A helical minibinder against the DUF2321 domain-containing protein of Paenibacillus

The surface covered by this binder is a mixed one. Near the start of the target chain lie two lysines followed by a threonine and a tyrosine. Beside them sits a loop region with arginines, a valine, a methionine and another tyrosine, which together offer both charge and greasy surface. The far edge is a helix close to the end of the chain, with valine and leucine alongside asparagine, glutamate and lysine. The target is the DUF2321 domain-containing protein from Paenibacillus, and the sequence used here may be only one domain of it.

The binder is a 94-residue helical protein. Its fourth helix runs across most of this surface, while helices 2 and 3 add contacts at the edges. All structures here are computer models, and whether a mutation helped, hurt or changed nothing was likewise computed, not measured at the bench.

Target sequence: MYQNKKTYDIAVVCLNGHLITNTLTSAPHEATRFCSDCGERNIAKCEHCGEPIRGATRVYMEGYTYQTPSFCHSCGHEFPWLTRKLEQADRLVDLIENLTEEERSVYKSDIRELIKDTPKATVAGISIKKLLIKTPQNIKDSLKDILVNVASEAVNKMLLG
Starting binder sequence: QSPAYKKYAKLFRKQALAGDFDGVFAVLEAYGKVVIKKGTPAAFEDFLDFLKAQKKWVEKNVKNPKAREEQAVLIEEFYDVFKAMLKQLRRKLQ

Computed backbone of the complex, before any changes:
Amino acid sequence: MYQNKKTYDIAVVCLNGHLITNTLTSAPHEATRFCSDCGERNIAKCEHCGEPIRGATRVYMEGYTYQTPSFCHSCGHEFPWLTRKLEQADRLVDLIENLTEEERSVYKSDIRELIKDTPKATVAGISIKKLLIKTPQNIKDSLKDILVNVASEAVNKMLLG
Amino acid sequence: QSPAYKKYAKLFRKQALAGDFDGVFAVLEAYGKVVIKKGTPAAFEDFLDFLKAQKKWVEKNVKNPKAREEQAVLIEEFYDVFKAMLKQLRRKLQ
């Protein structure tokens, strides 16, 4: 009866992005203070504005799997697991040989434009596609994995085109 | 707009104006099942556009504030679900 009183349930996610539970309200016993996978502390609220992290919906469709959000729906601030993924993307760019510091800075900015799907995303997508072509396969695979994980429409167009 | 889009827009708006939340949910669920059965990125994109359009329409046309808010949030729930499913579908097609 009360399981569907609220629309979204609340998610509990560690700072590295591991999902602890997406049903904090309906199954509070699933919540923990720390992640059993990586040891990081867990949060259930946006640390910028305090809004609960959106968890499970009332919509049940075949083939659907809950996905942790990258940005808070209330204030737009990025969640820590997005910030950490972007930091890893930055480190991967730094490992690519024969780039100037200016080029590295531009590619890192382009990744952020692409993920946020800003007006600059089309140019950013062309730029990152060119970078990926000349990137060694092991670095390329890791960078693509990060991009796909945080996918925007612009990321999908860049990777599928 | 596809015939499904036009059909479900009529059905949705009828239920929404009636304040029939279960009816609104049933319409969205029915269209969502059609989209899943088609299984193409284009069908999912059309549904996401439909959801955006109905949310704008609800904000403008549903006068009861409680009904308006409940319907808008339900549309957001469907949007989040189908956006995630489209993402998964595109990964499989790579």
């Amino acid at each position: 009866m009360y399981q569907n009183k609220k629309t979204y349930d609340i998610a509990v996610v560690c700072l590295n992005g591991h999902l602890i539970t997406n049903t904090l309200t309906s199954a509070p016993h699933e919540a923990t203070r720390f992640c059993s996978d990586c040891g990081e502390r867990n949060i259930a609220k946006c640390e910028h504005c305090g809004e609960p992290i959106r968890g499970a919906t009332r919509v049940y469709m075949e083939g659907y799997t809950y996905q942790t959000p990258s940005f808070c729906h209330s204030c737009g601030h990025e969640f820590p697991w997005l910030t950490r993924k972007l930091e890893q993307a930055d480190r991967l760019v730094d490992l690519i040989e024969n780039l100037t510091e200016e080029e590295r800075s531009v590619y890192k900015s382009d990744i952020r434009e692409l993920i946020k799907d800003t007006p600059k995303a089309t140019v950013a997508g062309i730029s990152i596609k060119k970078l990926l072509i000349k990137t060694p396969q092991n670095i390329k695979d890791s960078l693509k994995d990060i991009l796909v994980n945080v996918a925007s429409e612009a990321v999908n167009k860049m990777l599928l085109g | 707009q596809s015939p499904a889009y036009k059909k479900y827009a009529k059905l949705f708006r009828k239920q929404a104006l009636a304040g029939d939340f279960d009816g609104v949910f049933a319409v969205l669920e029915a269209y969502g099942k059609v989209v899943i059965k088609k299984g193409t990125p284009a069908a999912f994109e059309d549904f996401l556009d439909f959801l955006k359009a109905q949310k704008k329409w609800v904000e403008k046309n549903v006068k009861n504030p409680k009904a308006r808010e409940e319907q808008a949030v339900l549309i957001e729930e469907f949007y989040d679900v189908f956006k995630a499913m489209l993402k998964q579908l595109r990964r499989k097609l790579q």

In the starting model, binder residue E77 formed a salt bridge with target R58, E76 formed one with R54, and D80 hydrogen-bonded to Y8. Binder V81, F82 and M85 lay against M61, with V81 and M85 also touching Y64. Further along helix 4, R90 paired with target E153. Each round below changed one or two binder residues in the working design, meaning the best version so far.

Round 1 tested E77Q, in the middle of helix 4. Its status: predicted affinity improved over the working design, by a plain margin, so the mutation was carried forward. E77 had paired its charge with target R58. Q77 gave up that salt bridge, but its side chain hydrogen-bonded to the backbone of both K5 and R58, and it still touched Y8 and T57. Binder F21 also came to rest on K5 and K6. A likely reason is that a neutral amide could serve two backbone partners where the acid had served one.

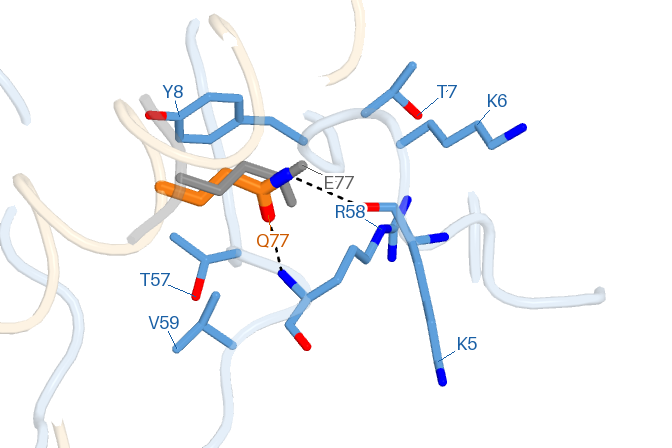
Close-up of E77Q, with the old side chain in gray, the new one in orange and the target's residues, among them K5, Y8, T57 and R58, in blue. In every panel, a dashed line is a polar contact in that particular model; a bond that most other predictions lack is treated as absent in the text.

Round 2 tested D80L, one helical turn further along helix 4. The effect was computed as strongly unfavorable for binding, and the working design stayed as it was. D80 had hydrogen-bonded to target Y8. L80 made only marginal contact with Y8 and Y64, and binder F21 and E29 lost their places against K5 and M61. The probable cause is that leucine's nonpolar side chain cannot replace the hydrogen bond.

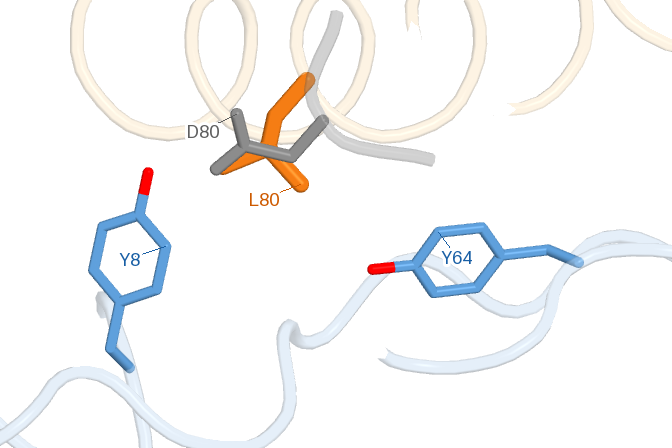
Close-up of D80L beside target residues Y8 and Y64.

Round 3 tested D80E/L86A, both on helix 4. With this pair, the binder was predicted to hold the target more loosely, a plain loss, and the pair was dropped. E80 kept the acid of D80 but was one carbon longer, and it only grazed Y8 without the hydrogen bond. L86 had rested on target E153, a contact that the smaller A86 nearly lost. Either change could have contributed, and the round cannot separate them.

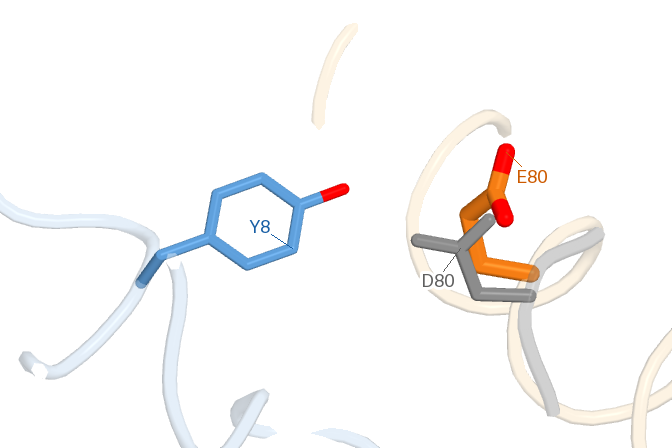
Close-up of D80E beside target residue Y8.

Round 4 tested E76Q/V81I, again on helix 4. Their status: predicted affinity diminished sharply versus the working design, which was kept. Before the change, E76 formed a salt bridge with target R54, and V81 sat among T57, V59, M61 and Y64. The model of the double mutant gave no dependable placement on the target, so its new contacts cannot be read. Q76 has no charge to offer R54, which may have mattered, but the share owed to I81 is unknown.

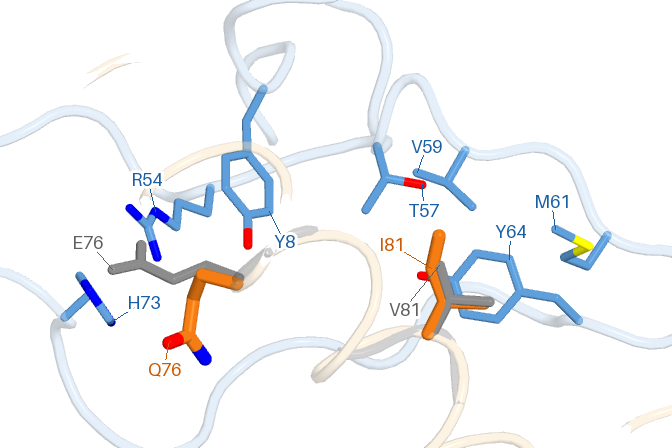
Close-up of E76Q and V81I, laid onto the earlier design's pose, with target residues including R54, V59, M61 and Y64.

Round 5 tested F21E/R90K, one mutation on helix 2 and one near the end of helix 4. The combined effect was computed as strongly unfavorable for binding, and neither was kept. F21 had lain across target K5 and K6, whereas E21 touched only K6. R90 had formed a salt bridge with E153 and rested on K157, whereas K90 kept contact with E153 but not the salt bridge. The side chain of Q77 also lost its hydrogen bond to the backbone of K5. Losing the broad aromatic surface of F21 is a plausible part of the cause, though R90K may share it.

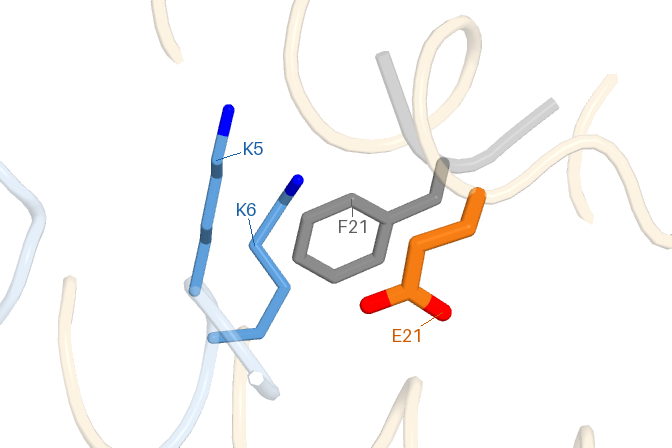
Close-up of F21E beside target residues K5 and K6.

Round 6 tested F82S/M85K, on the part of helix 4 that faces target M61. The binder carrying both was expected to bind about as tightly as the working design, which was left unchanged. F82 had packed against M61, and S82 scarcely reached it. M85 had covered M61 and Y64, while K85 turned to E62, touching it and hydrogen-bonding to its backbone. New polar contacts may have made up for the lost greasy ones, since lysine's positive charge suits a neighboring glutamate.

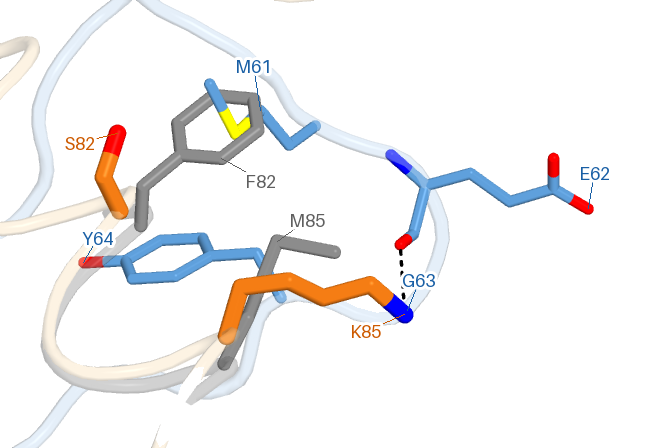
Close-up of F82S and M85K with target residues M61, E62, G63 and Y64.

Round 7 tested K87S, further along helix 4 near the target's last helix. Its status: predicted affinity retained from the working design, and the mutation was not carried forward. The side chain of K87 had hydrogen-bonded to the backbone of V148 and N149. The much shorter S87 hydrogen-bonded to N156 instead. One set of polar contacts seems to have stood in for the other.

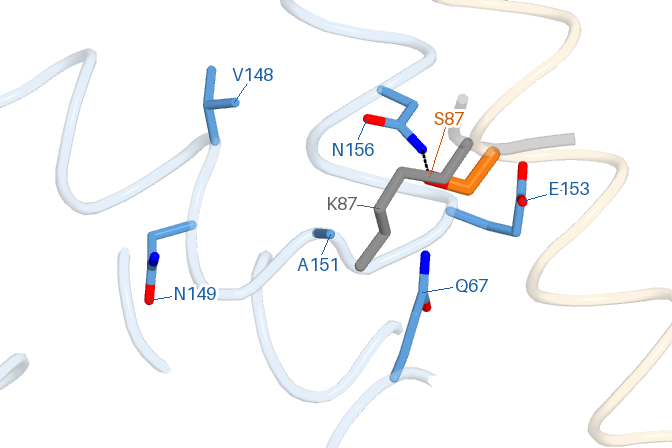
Close-up of K87S with nearby target residues including V148, N149, E153 and N156.

Round 8 tested L74I/E76Y, near the start of helix 4. The effect was computed as unfavorable for binding, a plain loss, and the working design stood. Position 74 only skimmed K5 and V59, with leucine and isoleucine alike. At position 76 the backbone hydrogen bond to target Y8 survived, but the salt bridge between E76 and R54 did not, because tyrosine carries no negative charge. That loss is the clearest candidate for the cause, although the two mutations were made together.

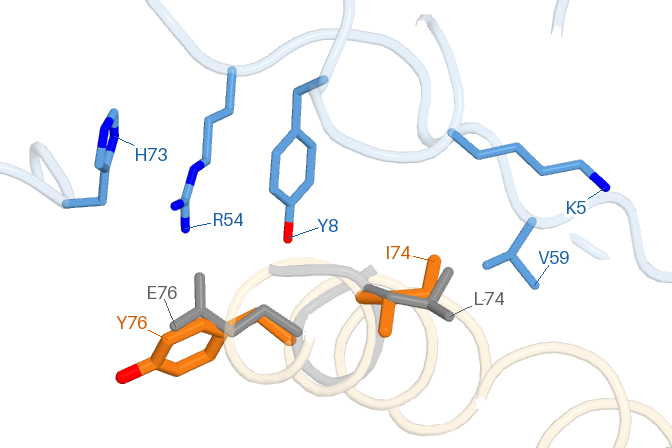
Close-up of L74I and E76Y with target residues including K5, Y8, R54 and V59.

Round 9 tested Q77E/A84D, which put the original acid back at position 77 and added a new one a little further along helix 4. The binder was predicted to hold the target more loosely, a plain loss, so both were set aside. E77 regained its salt bridge with R58 but lost the side-chain hydrogen bond to the backbone of K5, and F21 came away from K5 and K6. D84 kept A84's contacts with Y64 and Q67 and added a hydrogen bond to Y64. The local gains at 84 did not rescue the pair, and the return of the acid at 77 is the likelier weakness, as it was inferior in round 1 as well.

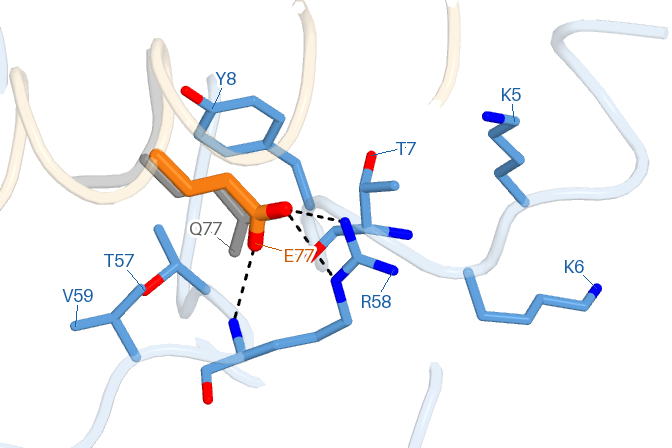
Close-up of Q77E with target residues including K5, Y8, T57 and R58.

Round 10 tested E70Q alone, at the beginning of helix 4. Its status: predicted affinity diminished versus the working design, by a plain margin, and E70 was retained. E70 had formed a salt bridge with target K6 and rested against it. Q70 is similar in size but uncharged, and it made only slight contact with K6. Q77 also lost its side-chain hydrogen bond to the backbone of K5. The missing charge pair is the simplest explanation.

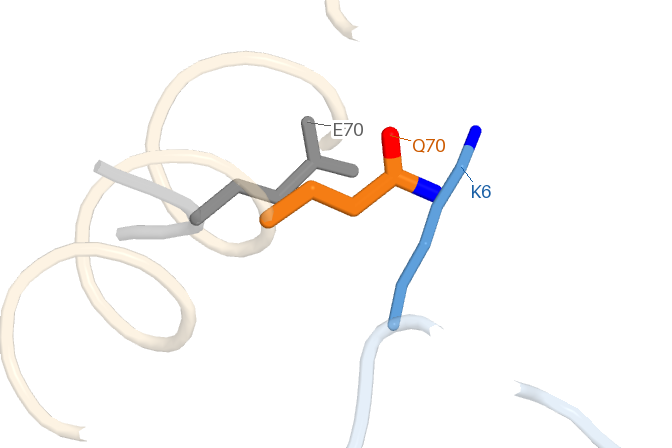
Close-up of E70Q beside target residue K6.

Round 11 tested E76H/L86N on helix 4. The joint effect was computed as strongly unfavorable for binding, and the working design did not change. H76 kept the backbone hydrogen bond to Y8 but not the salt bridge with R54. L86 had leaned on target E153, while N86 made no lasting contact. Histidine cannot supply the negative charge that R54 had met in E76, though the loss at 86 may have added to the damage.

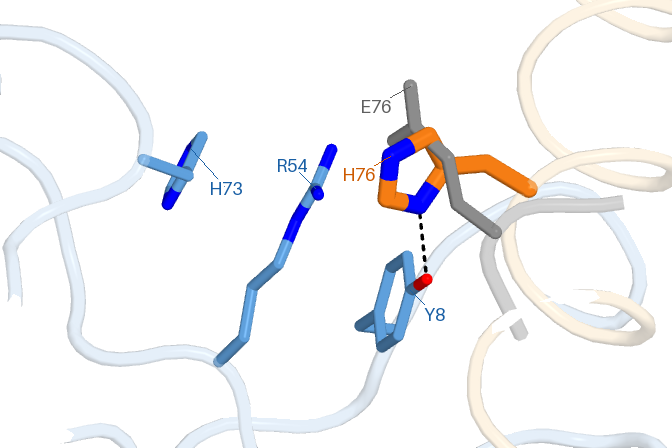
Close-up of E76H with target residues Y8, R54 and H73.

Round 12 tested Q1S/Q77E, pairing the binder's first residue with position 77. This version was predicted to bind the target much more loosely and was rejected. Position 1 had no lasting contact with the target before or after. E77 recovered the salt bridge with R58, yet the hydrogen bond to the backbone of K5 was gone, F21 left both lysines, and the whole binder shifted on the target. The contacts do not explain why the loss was larger here than in round 9.

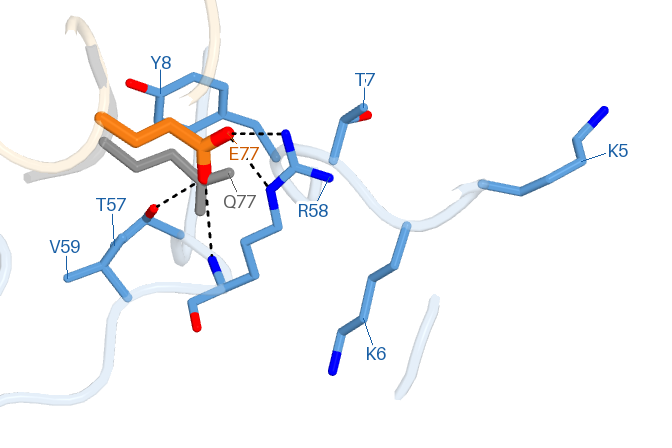
Close-up of Q77E, from the round that also carried Q1S, with target residues including K5, K6, Y8 and R58.

Round 13 tested D80Y. Its status: predicted affinity diminished sharply versus the working design, which kept D80. The hydrogen bond from D80 to target Y8 disappeared, and Y80 made no lasting contact of its own. F21 and E29 also lost contacts with K5 and M61. A bulky aromatic ring was probably too large for a place where the small acid had fitted.

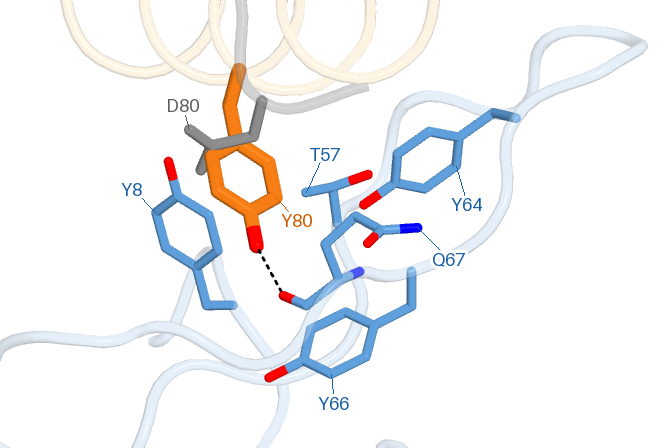
Close-up of D80Y with target residues including Y8, T57, Y64 and Q67.

Round 14 tested E45M, on helix 3 at the edge of the interface. The effect was computed as neutral for binding, and the mutation was not carried forward. E45 had formed a salt bridge with target K157, and M45 made no steady contact. Meanwhile, the side chain of R90 gained a hydrogen bond to the backbone of E153. The salt bridge at 45 therefore appears to have contributed little.

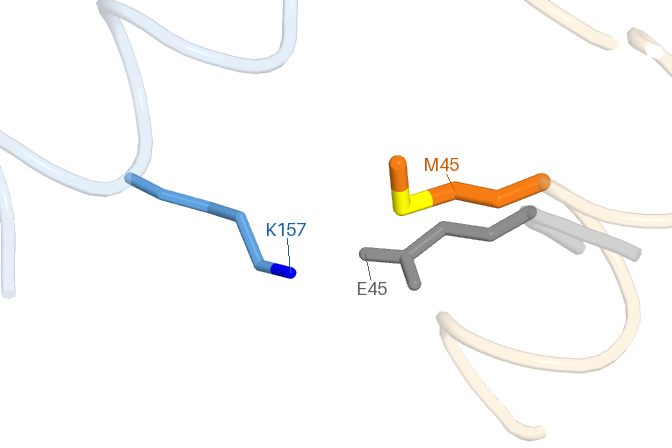
Close-up of E45M beside target residue K157.

Round 15 tested E45S at the same position. The binder was expected to hold the target just as the working design did, which again stayed as it was. S45, small and uncharged, gave up the salt bridge with K157 and came only marginally near E153. Binder K83 and R90 picked up contacts with S152 and N156. Being close to E153 may have offset what E45 gained from K157, since two acids repel each other.

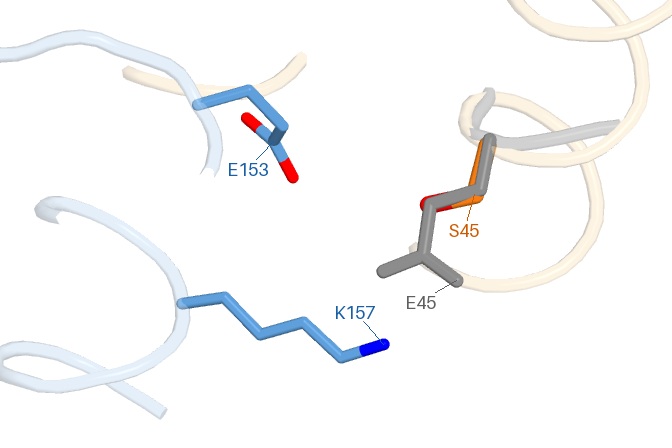
Close-up of E45S with target residues E153 and K157.

Round 16 tested E29A/E76Q, on helices 2 and 4. Their status: predicted affinity diminished sharply versus the working design, and both were dropped. E29 had rested on target M61, which the shorter A29 hardly reached. Q76 kept its backbone hydrogen bond to Y8 but lost the salt bridge with R54. The lost charge at 76 is a likely contributor, but E29A was not tested separately.

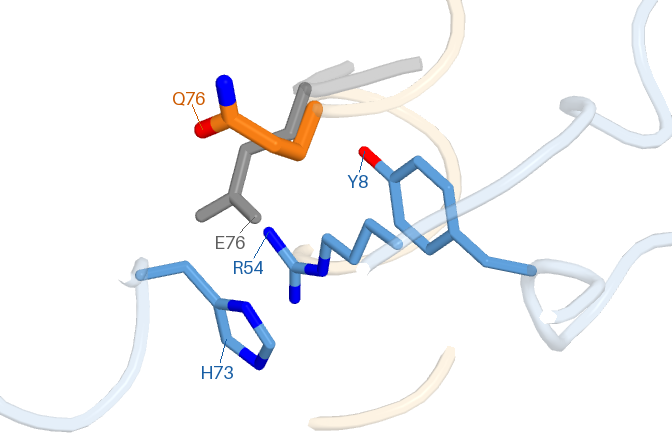
Close-up of E76Q with target residues Y8, R54 and H73.

Round 17 tested L86V/Q88P on helix 4. The combined effect was computed as unfavorable for binding, a plain loss, and the working design was kept. L86 had rested on target E153, and the smaller V86 made no lasting contact. Q88 had only skimmed G63 and T65, and P88 touched nothing steadily. M85 also shifted from M61 to G63. Proline tends to disturb helices, so Q88P may be to blame as much as the loss at 86.

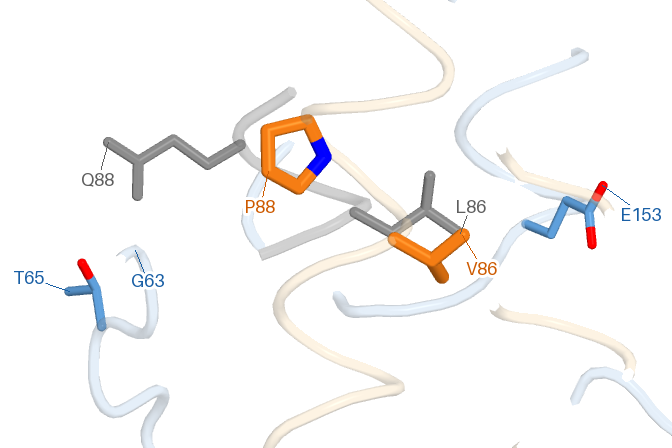
Close-up of L86V and Q88P with target residues G63, T65 and E153.

Round 18 tested V81T/R91F, one in the middle of helix 4 and one near its end. The binder was predicted to hold the target more tightly, a plain gain, and both mutations were carried forward. T81 kept V81's contacts with V59, M61 and Y64 and added a hydrogen bond to T57. R91 had only brushed V148 and L160, while F91 packed against both. Some contacts were lost elsewhere, including F25 with V59 and E29 with M61. Phenylalanine's greasy ring suits valine and leucine, but the round does not show how much each mutation gave.

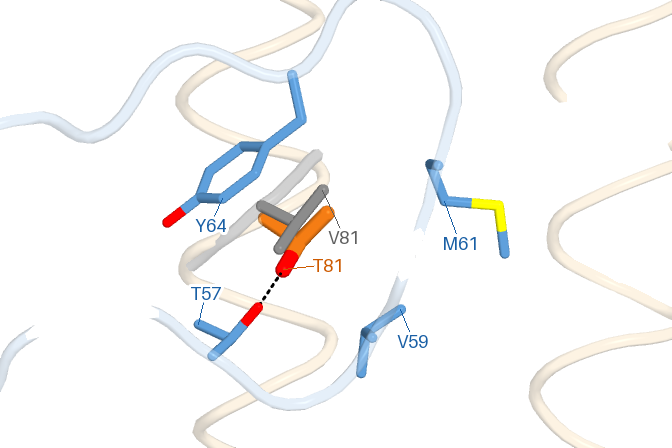
Close-up of V81T with target residues T57, V59, M61 and Y64.

The overall best was therefore the version from round 18, which carried E77Q, V81T and R91F. It was predicted to bind far better than the starting design, and the model placed it on the target with confidence.

Final binder sequence: QSPAYKKYAKLFRKQALAGDFDGVFAVLEAYGKVVIKKGTPAAFEDFLDFLKAQKKWVEKNVKNPKAREEQAVLIEQFYDTFKAMLKQLRFKLQ

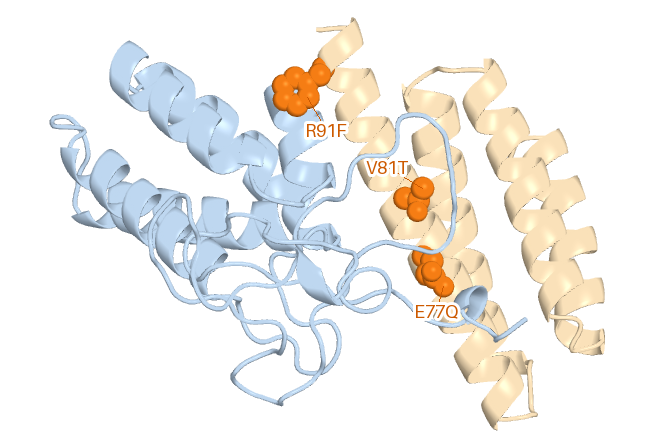
The whole final complex, with the target in pale blue, the binder in pale orange and the side chains that differ from the start as orange spheres.

For the next binder against this target, the predictions favor building around helix 4 and treating its positions differently. Near the target's first lysines, they favor an acid at 70 to pair with K6, a loss seen with a single mutation. They also favor glutamine at 77, where it can reach the backbone of K5 and R58; going back to glutamate lost ground even though it restored a salt bridge. An aromatic at 21 looks useful over K5 and K6, although its only replacement was tested together with R90K.

At 80, the predictions favor the short acid that hydrogen-bonds to Y8. Leucine and tyrosine there were both heavily penalized, and glutamate also lost ground, though alongside L86A. At 76, they favor glutamate facing R54. Glutamine, tyrosine and histidine all dropped that salt bridge and all fared worse, but always with a second mutation present.

Around V59, M61 and Y64, threonine at 81 looks promising because it joins greasy contact with a hydrogen bond to T57, while isoleucine appeared only in a failed pair. Positions 82 and 85 seem more forgiving, since a serine and lysine pair there was predicted to do as well as phenylalanine and methionine. Against V148 and L160, a large aromatic at 91 is favored, with the credit shared with V81T. Leucine at 86 is worth keeping, as each smaller or more polar substitute came in a losing pair.

Positions 45 and 87 are the places to adjust for other needs, because the changes tried there were predicted to cost nothing. What the predictions advise against is removing the acids that face K6 and R54, putting bulk or grease at 80, and assuming that a new salt bridge always beats a well-placed neutral side chain.